The binder covered a surface of basic helical side chains, a partly hydrophobic patch and a proline-rich loop on an HTH hxlR-type domain-containing protein from Mycobacteriaceae.

Target sequence: MFVAGRHVRSRPVRDVCALQAVLAIISNKWVPAVFEHLSGATELSYGDLYRRINGASRKMLSATLRNLVRDGLVQRSPRTGPPPQRVYYRLTNLGRSLVDSLDGLHAWADSHVHVIEAARQPRAD

Starting minibinder, 65 residues: GLSFRELFALYDYLYDEFGFDAERQFYAVLEAMGEDLSDPDVRREAREAIDRFDEALDEEAAAAQ

The binder's first and third helices flanked target R58, its second lay against target P83 and P84, and its loop residue F20 reached target L65, R66 and Y89. All structures and outcomes here were computed predictions, with none measured in a laboratory.

## Round 1: F18Y

F18Y ranked better and became the current lead. In helix 1, tyrosine kept the packing against target P84, Q85 and V87 but lost that with R86. It added a hydrogen bond to the target's Q85 backbone, which probably helped anchor the ring.

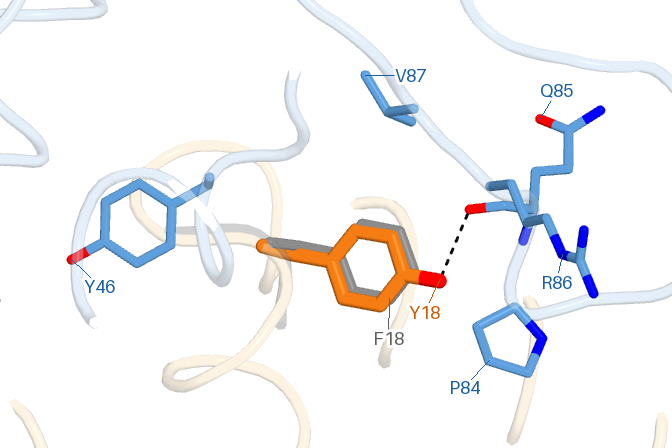
F18Y, with the old side chain gray, the new one orange, and target P84, Q85, R86 and V87 blue. In every panel, a dashed line is a polar contact in that particular model; the description keeps to bonds found in a majority of the models.

## Round 2: D16M and Y18L

D16M with Y18L ranked far lower. Methionine traded a salt bridge to target R58 for contacts with G47 and Y50, while leucine lost target P84 and Q85. Binder E17 and F20 also lost polar contacts, suggesting a wider disturbance around helix 1.

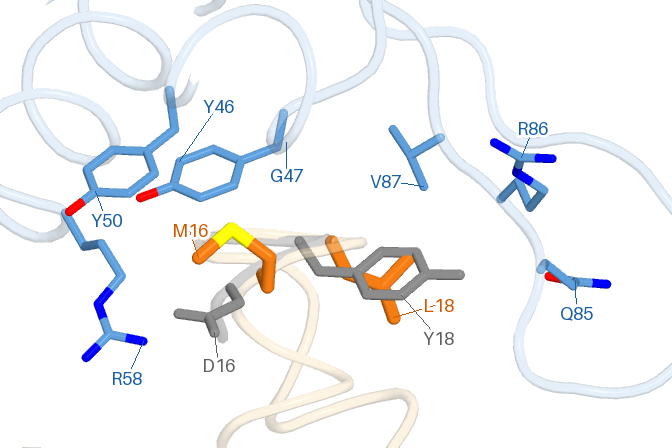
Y18L and D16M with target Y50, R58, Q85 and V87.

## Round 3: D16S and E45R

The predicted effect of D16S with E45R was positive, and both were kept. Serine replaced the salt bridge to target R58 with a hydrogen bond, perhaps enough for an arginine already paired with binder D12 and E60. Position 45, in helix 3, made no steady target contact, but its contribution could not be separated.

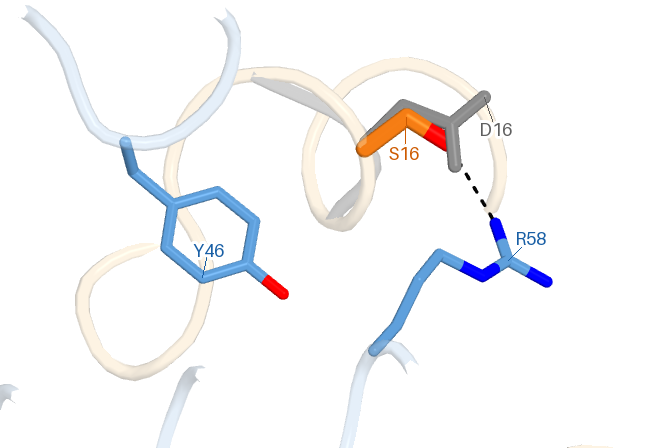
D16S beside target Y46 and R58.

## Round 4: L2M and Y13R

L2M and Y13R together ranked higher and joined the current lead. Neither position, one in the opening loop and one in helix 1, consistently touched the target before or after, so the contacts did not explain the gain.

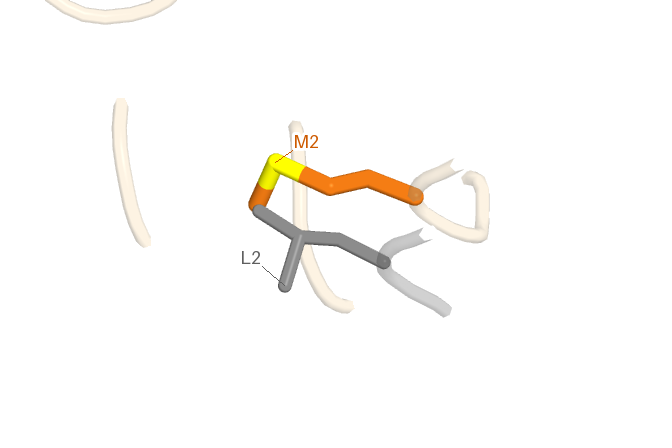
L2M, with no target residue near enough to draw.

## Round 5: D12E and G19F

D12E with G19F ranked far worse, and the binder could not be placed reliably. D12 had formed a salt bridge with target R58, while G19 had only grazed target Y46 and S62. Glycine permits unusual backbone angles, which the loop after helix 1 may have needed.

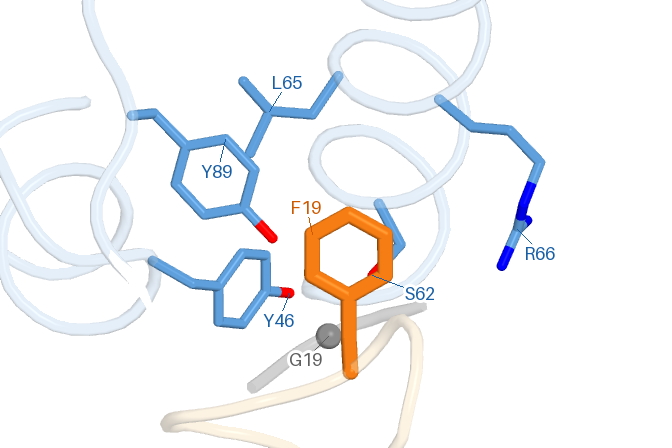
G19F near target Y46, S62 and Y89.

## Round 6: D58E

D58E left the ranking essentially unchanged and was not kept. Both acids formed a salt bridge from helix 3 to target K59, and glutamate's added packing against that lysine brought no evident benefit.

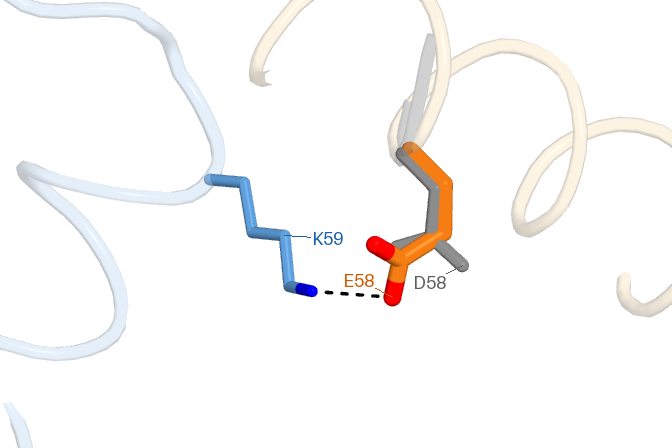
D58E beside target K59.

## Round 7: E60A

E60A was predicted to destabilize the complex greatly. From helix 3, glutamate had held target R58 through a salt bridge, packing and a hydrogen bond to its backbone. Alanine lost all of these, and a new hydrogen bond from binder Y18 to target P84 apparently could not compensate.

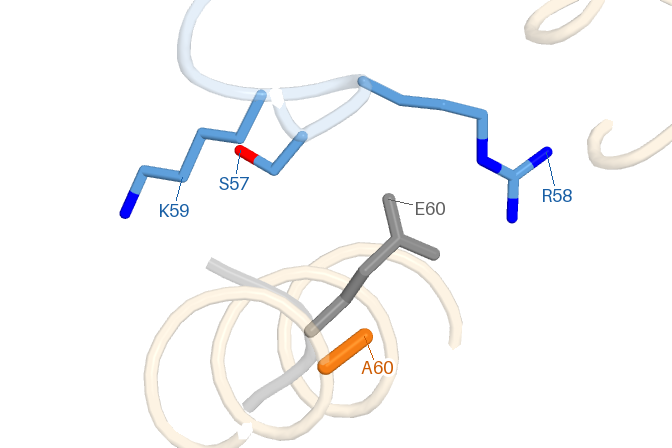
E60A with target S57, R58 and K59.

## Round 8: E60Q

E60Q ranked worse, though by less than alanine had. Glutamine, similar in size to glutamate but neutral, hydrogen-bonded to target R58 without a salt bridge, and binder Y15 lost its packing against target S62. The two single edits suggested that hydrogen bonding supplied only part of what the charged glutamate provided.

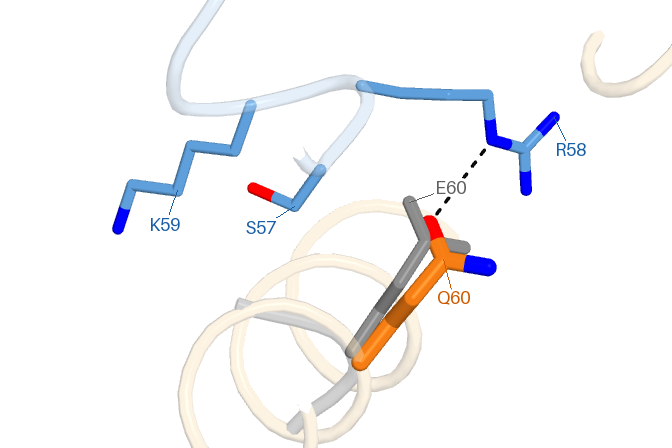
E60Q with target S57, R58 and K59.

## Round 9: G19R and E60Y

G19R with E60Y ranked far lower. No dependable binding arrangement emerged, so the new contacts were unknown. Losing the glutamate that engaged target R58 could have been enough, although replacing the loop glycine with a positive residue near a basic surface may have added to the cost.

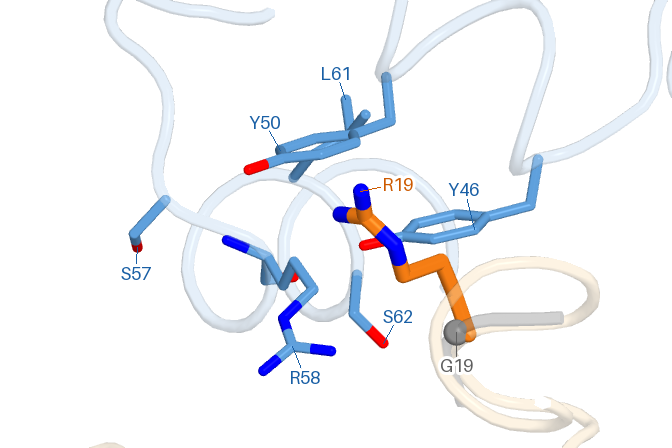
G19R, laid onto the earlier design's pose, near target Y46, R58 and S62.

## Round 10: L14N and F20E

The predicted effect of L14N with F20E was strongly negative. Asparagine lost leucine's packing from helix 1 onto target P84. Glutamate gained a salt bridge to target R66 but gave up L65, Y89 and the backbone hydrogen bond to S62, while binder Y18 lost its bond to target Q85. New charge pairs seemed a poor exchange for hydrophobic packing.

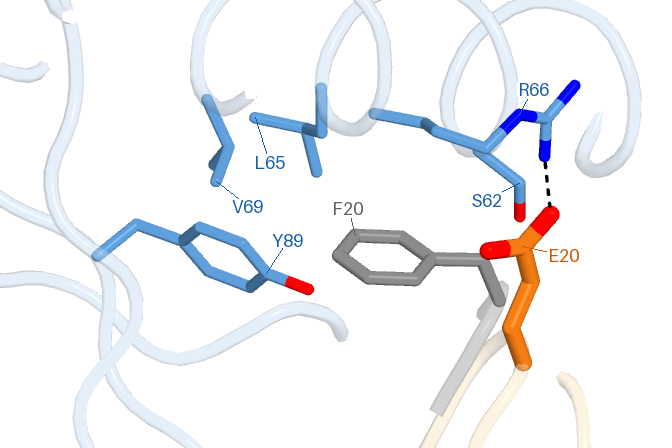
F20E among target S62, L65, R66 and Y89.

## Round 11: Y18H and G19M

Y18H with G19M ranked far worse, leaving the binder's placement uncertain. Histidine may have been too short to reproduce tyrosine's hydrogen bond to target Q85. The loop had also lost its glycine again, and either change could have been responsible.

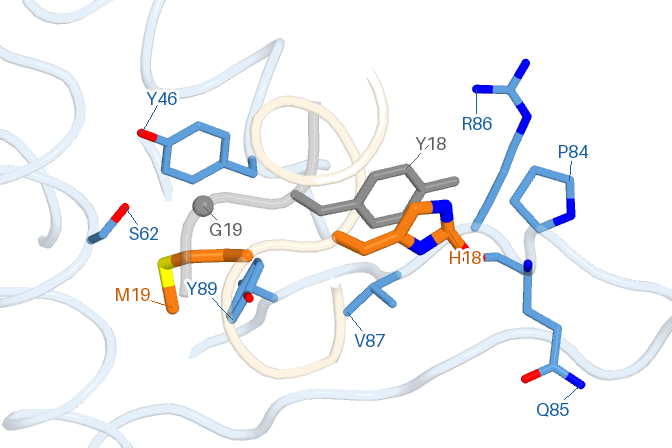
Y18H and G19M with target Y46, S62, Q85 and V87.

## Round 12: R24E and V29I

R24E and V29I, both in helix 2, together ranked lower. Glutamate turned a like-charge pairing with target R76 into a salt bridge, and isoleucine kept valine's contacts with target P83 and P84. However, binder L14 lost its packing on P84, possibly because the larger isoleucine altered the fit against that loop.

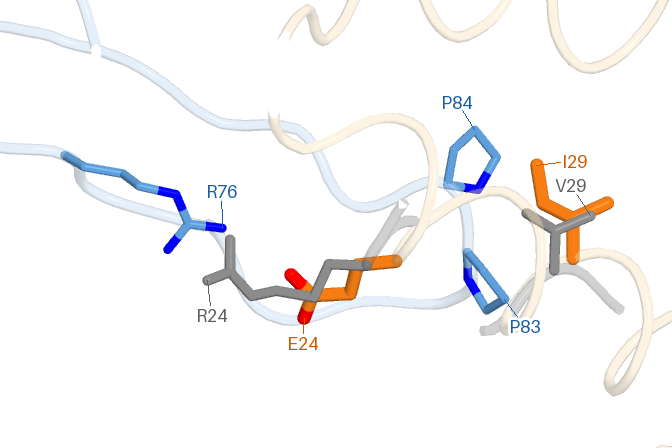
V29I and R24E with target R76, P83 and P84.

## Round 13: S16L and F20M

S16L with F20M was predicted to destabilize the complex severely, and no trustworthy pose was found. Leucine's side chain could not replace serine's hydrogen bond to target R58. Flexible methionine may also have fitted target L65, R66 and Y89 less well than a rigid ring.

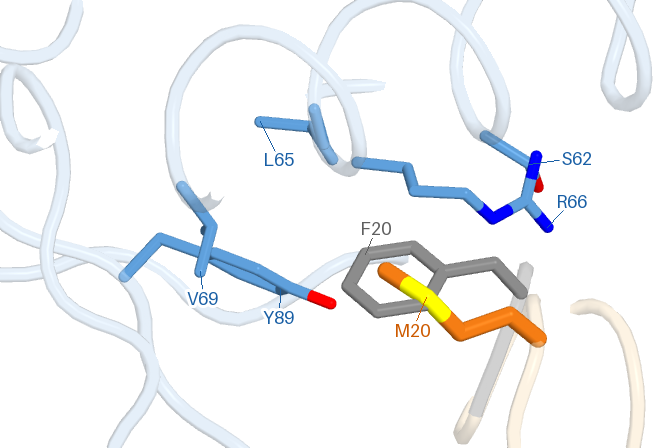
F20M among target L65, R66 and Y89.

## Round 14: R24Q and L57W

R24Q with L57W ranked far lower. Glutamine removed the like charge near target R76 and scarcely touched it. Tryptophan packed against target R58 and K59 as leucine had, but binder A61 lost contact with K59, hinting that the bulky ring crowded helix 3.

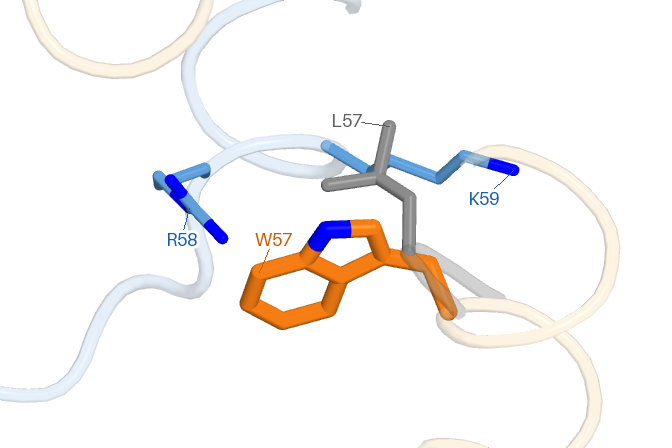
L57W against target R58 and K59.

## Round 15: Y15S and F20P

Y15S with F20P had a large negative predicted effect. Serine lost tyrosine's packing on target R58 and S62 and its hydrogen bond to S62. Proline, which has no backbone amide hydrogen, lost the loop's bond to target S62 and touched Y46 and S62 instead of L65, R66 and Y89. Binder S16 and Y18 lost hydrogen bonds too, suggesting that the whole segment had loosened.

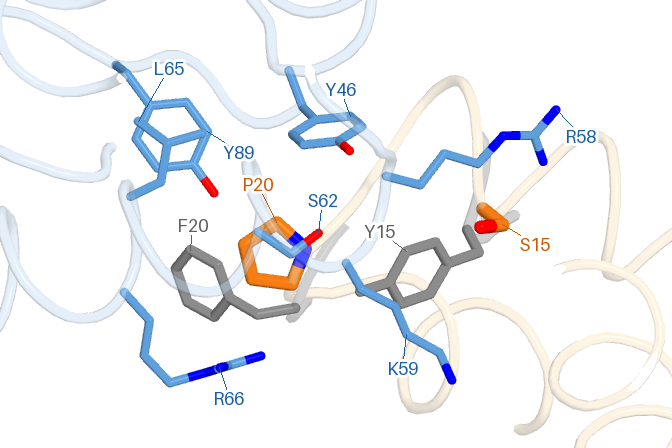
F20P and Y15S with target Y46, R58, S62 and Y89.

## Round 16: S16E and D21W

S16E with D21W ranked far worse, and the interface could not be modelled with confidence. Tryptophan removed the helix 2 acid that had paired with target R76. Glutamate suited the charge of target R58 but may have been too long for serine's place.

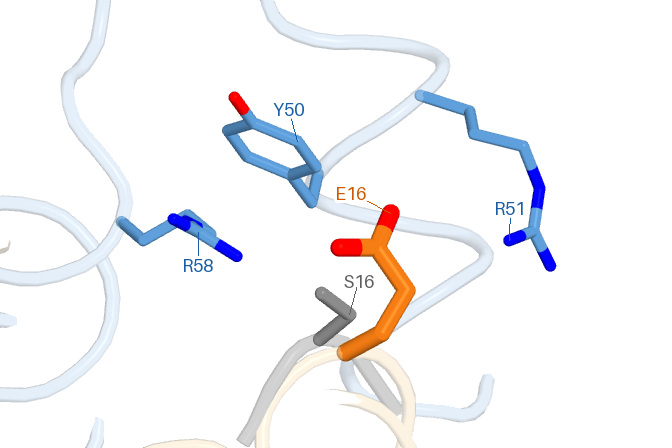
S16E near target Y50, R51 and R58.

## Round 17: F20L and L57F

F20L with L57F ranked far lower and gave no reliable pose. Both positions stayed hydrophobic, so shape probably mattered: leucine may have underfilled the patch at target L65 and Y89, or phenylalanine may have crowded target R58 and K59.

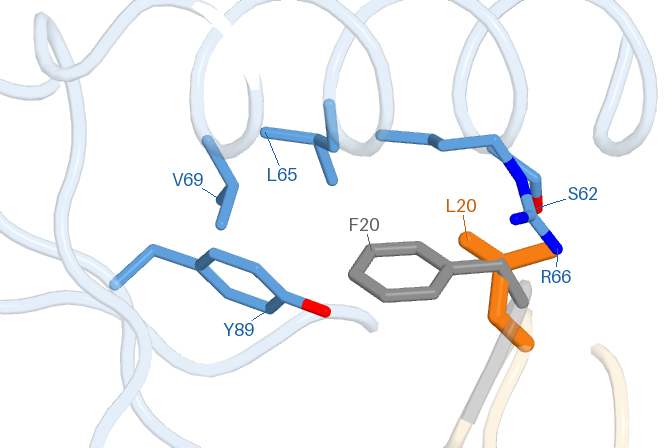
F20L among target L65, R66 and Y89.

## The final design

The best design was the lead from round 4, carrying L2M, Y13R, D16S, F18Y and E45R. It ranked far better than the start, and its interface was predicted with confidence.

Final sequence: GMSFRELFALYDRLYSEYGFDAERQFYAVLEAMGEDLSDPDVRRRAREAIDRFDEALDEEAAAAQ

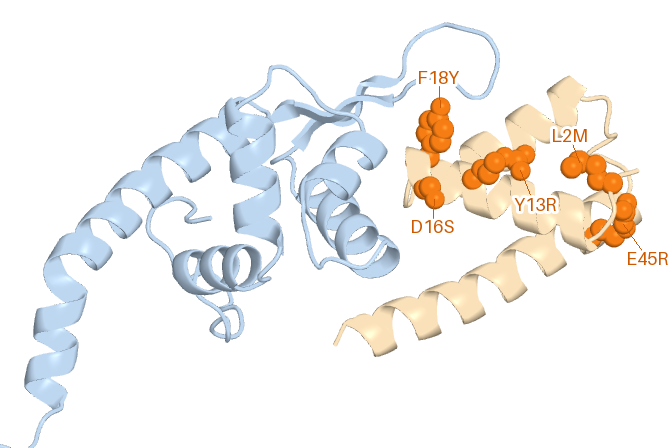
The final complex, with the target pale blue, the binder pale orange and side chains that differ from the start as orange spheres.

## What this target wanted from a binder

The predictions favored a binder that surrounded target R58 with acids at 12 and 60, a small hydrogen-bonding residue at 16, and packing from Y15, F53 and L57. Glutamate at 60 had the most direct support, since both single replacements ranked lower. Binder E17 and D21 paired with target R51 and R76, and either acid at binder position 58 served target K59.

They also favored aromatic rings around the end of helix 1. Tyrosine at 18, the only improvement isolated by a single edit, hydrogen-bonded to the target's proline-rich loop, which binder L14, Q25, A28, V29 and A32 helped cover. Phenylalanine at 20 filled the patch at target L65, R66 and Y89.

The predictions argued against replacing binder G19 or F20 and against large side chains at 16 or 57, although that evidence came entirely from paired edits. Nor was a new salt bridge enough by itself: variants that gained one to target R66 or R76 while losing hydrophobic packing ranked lower.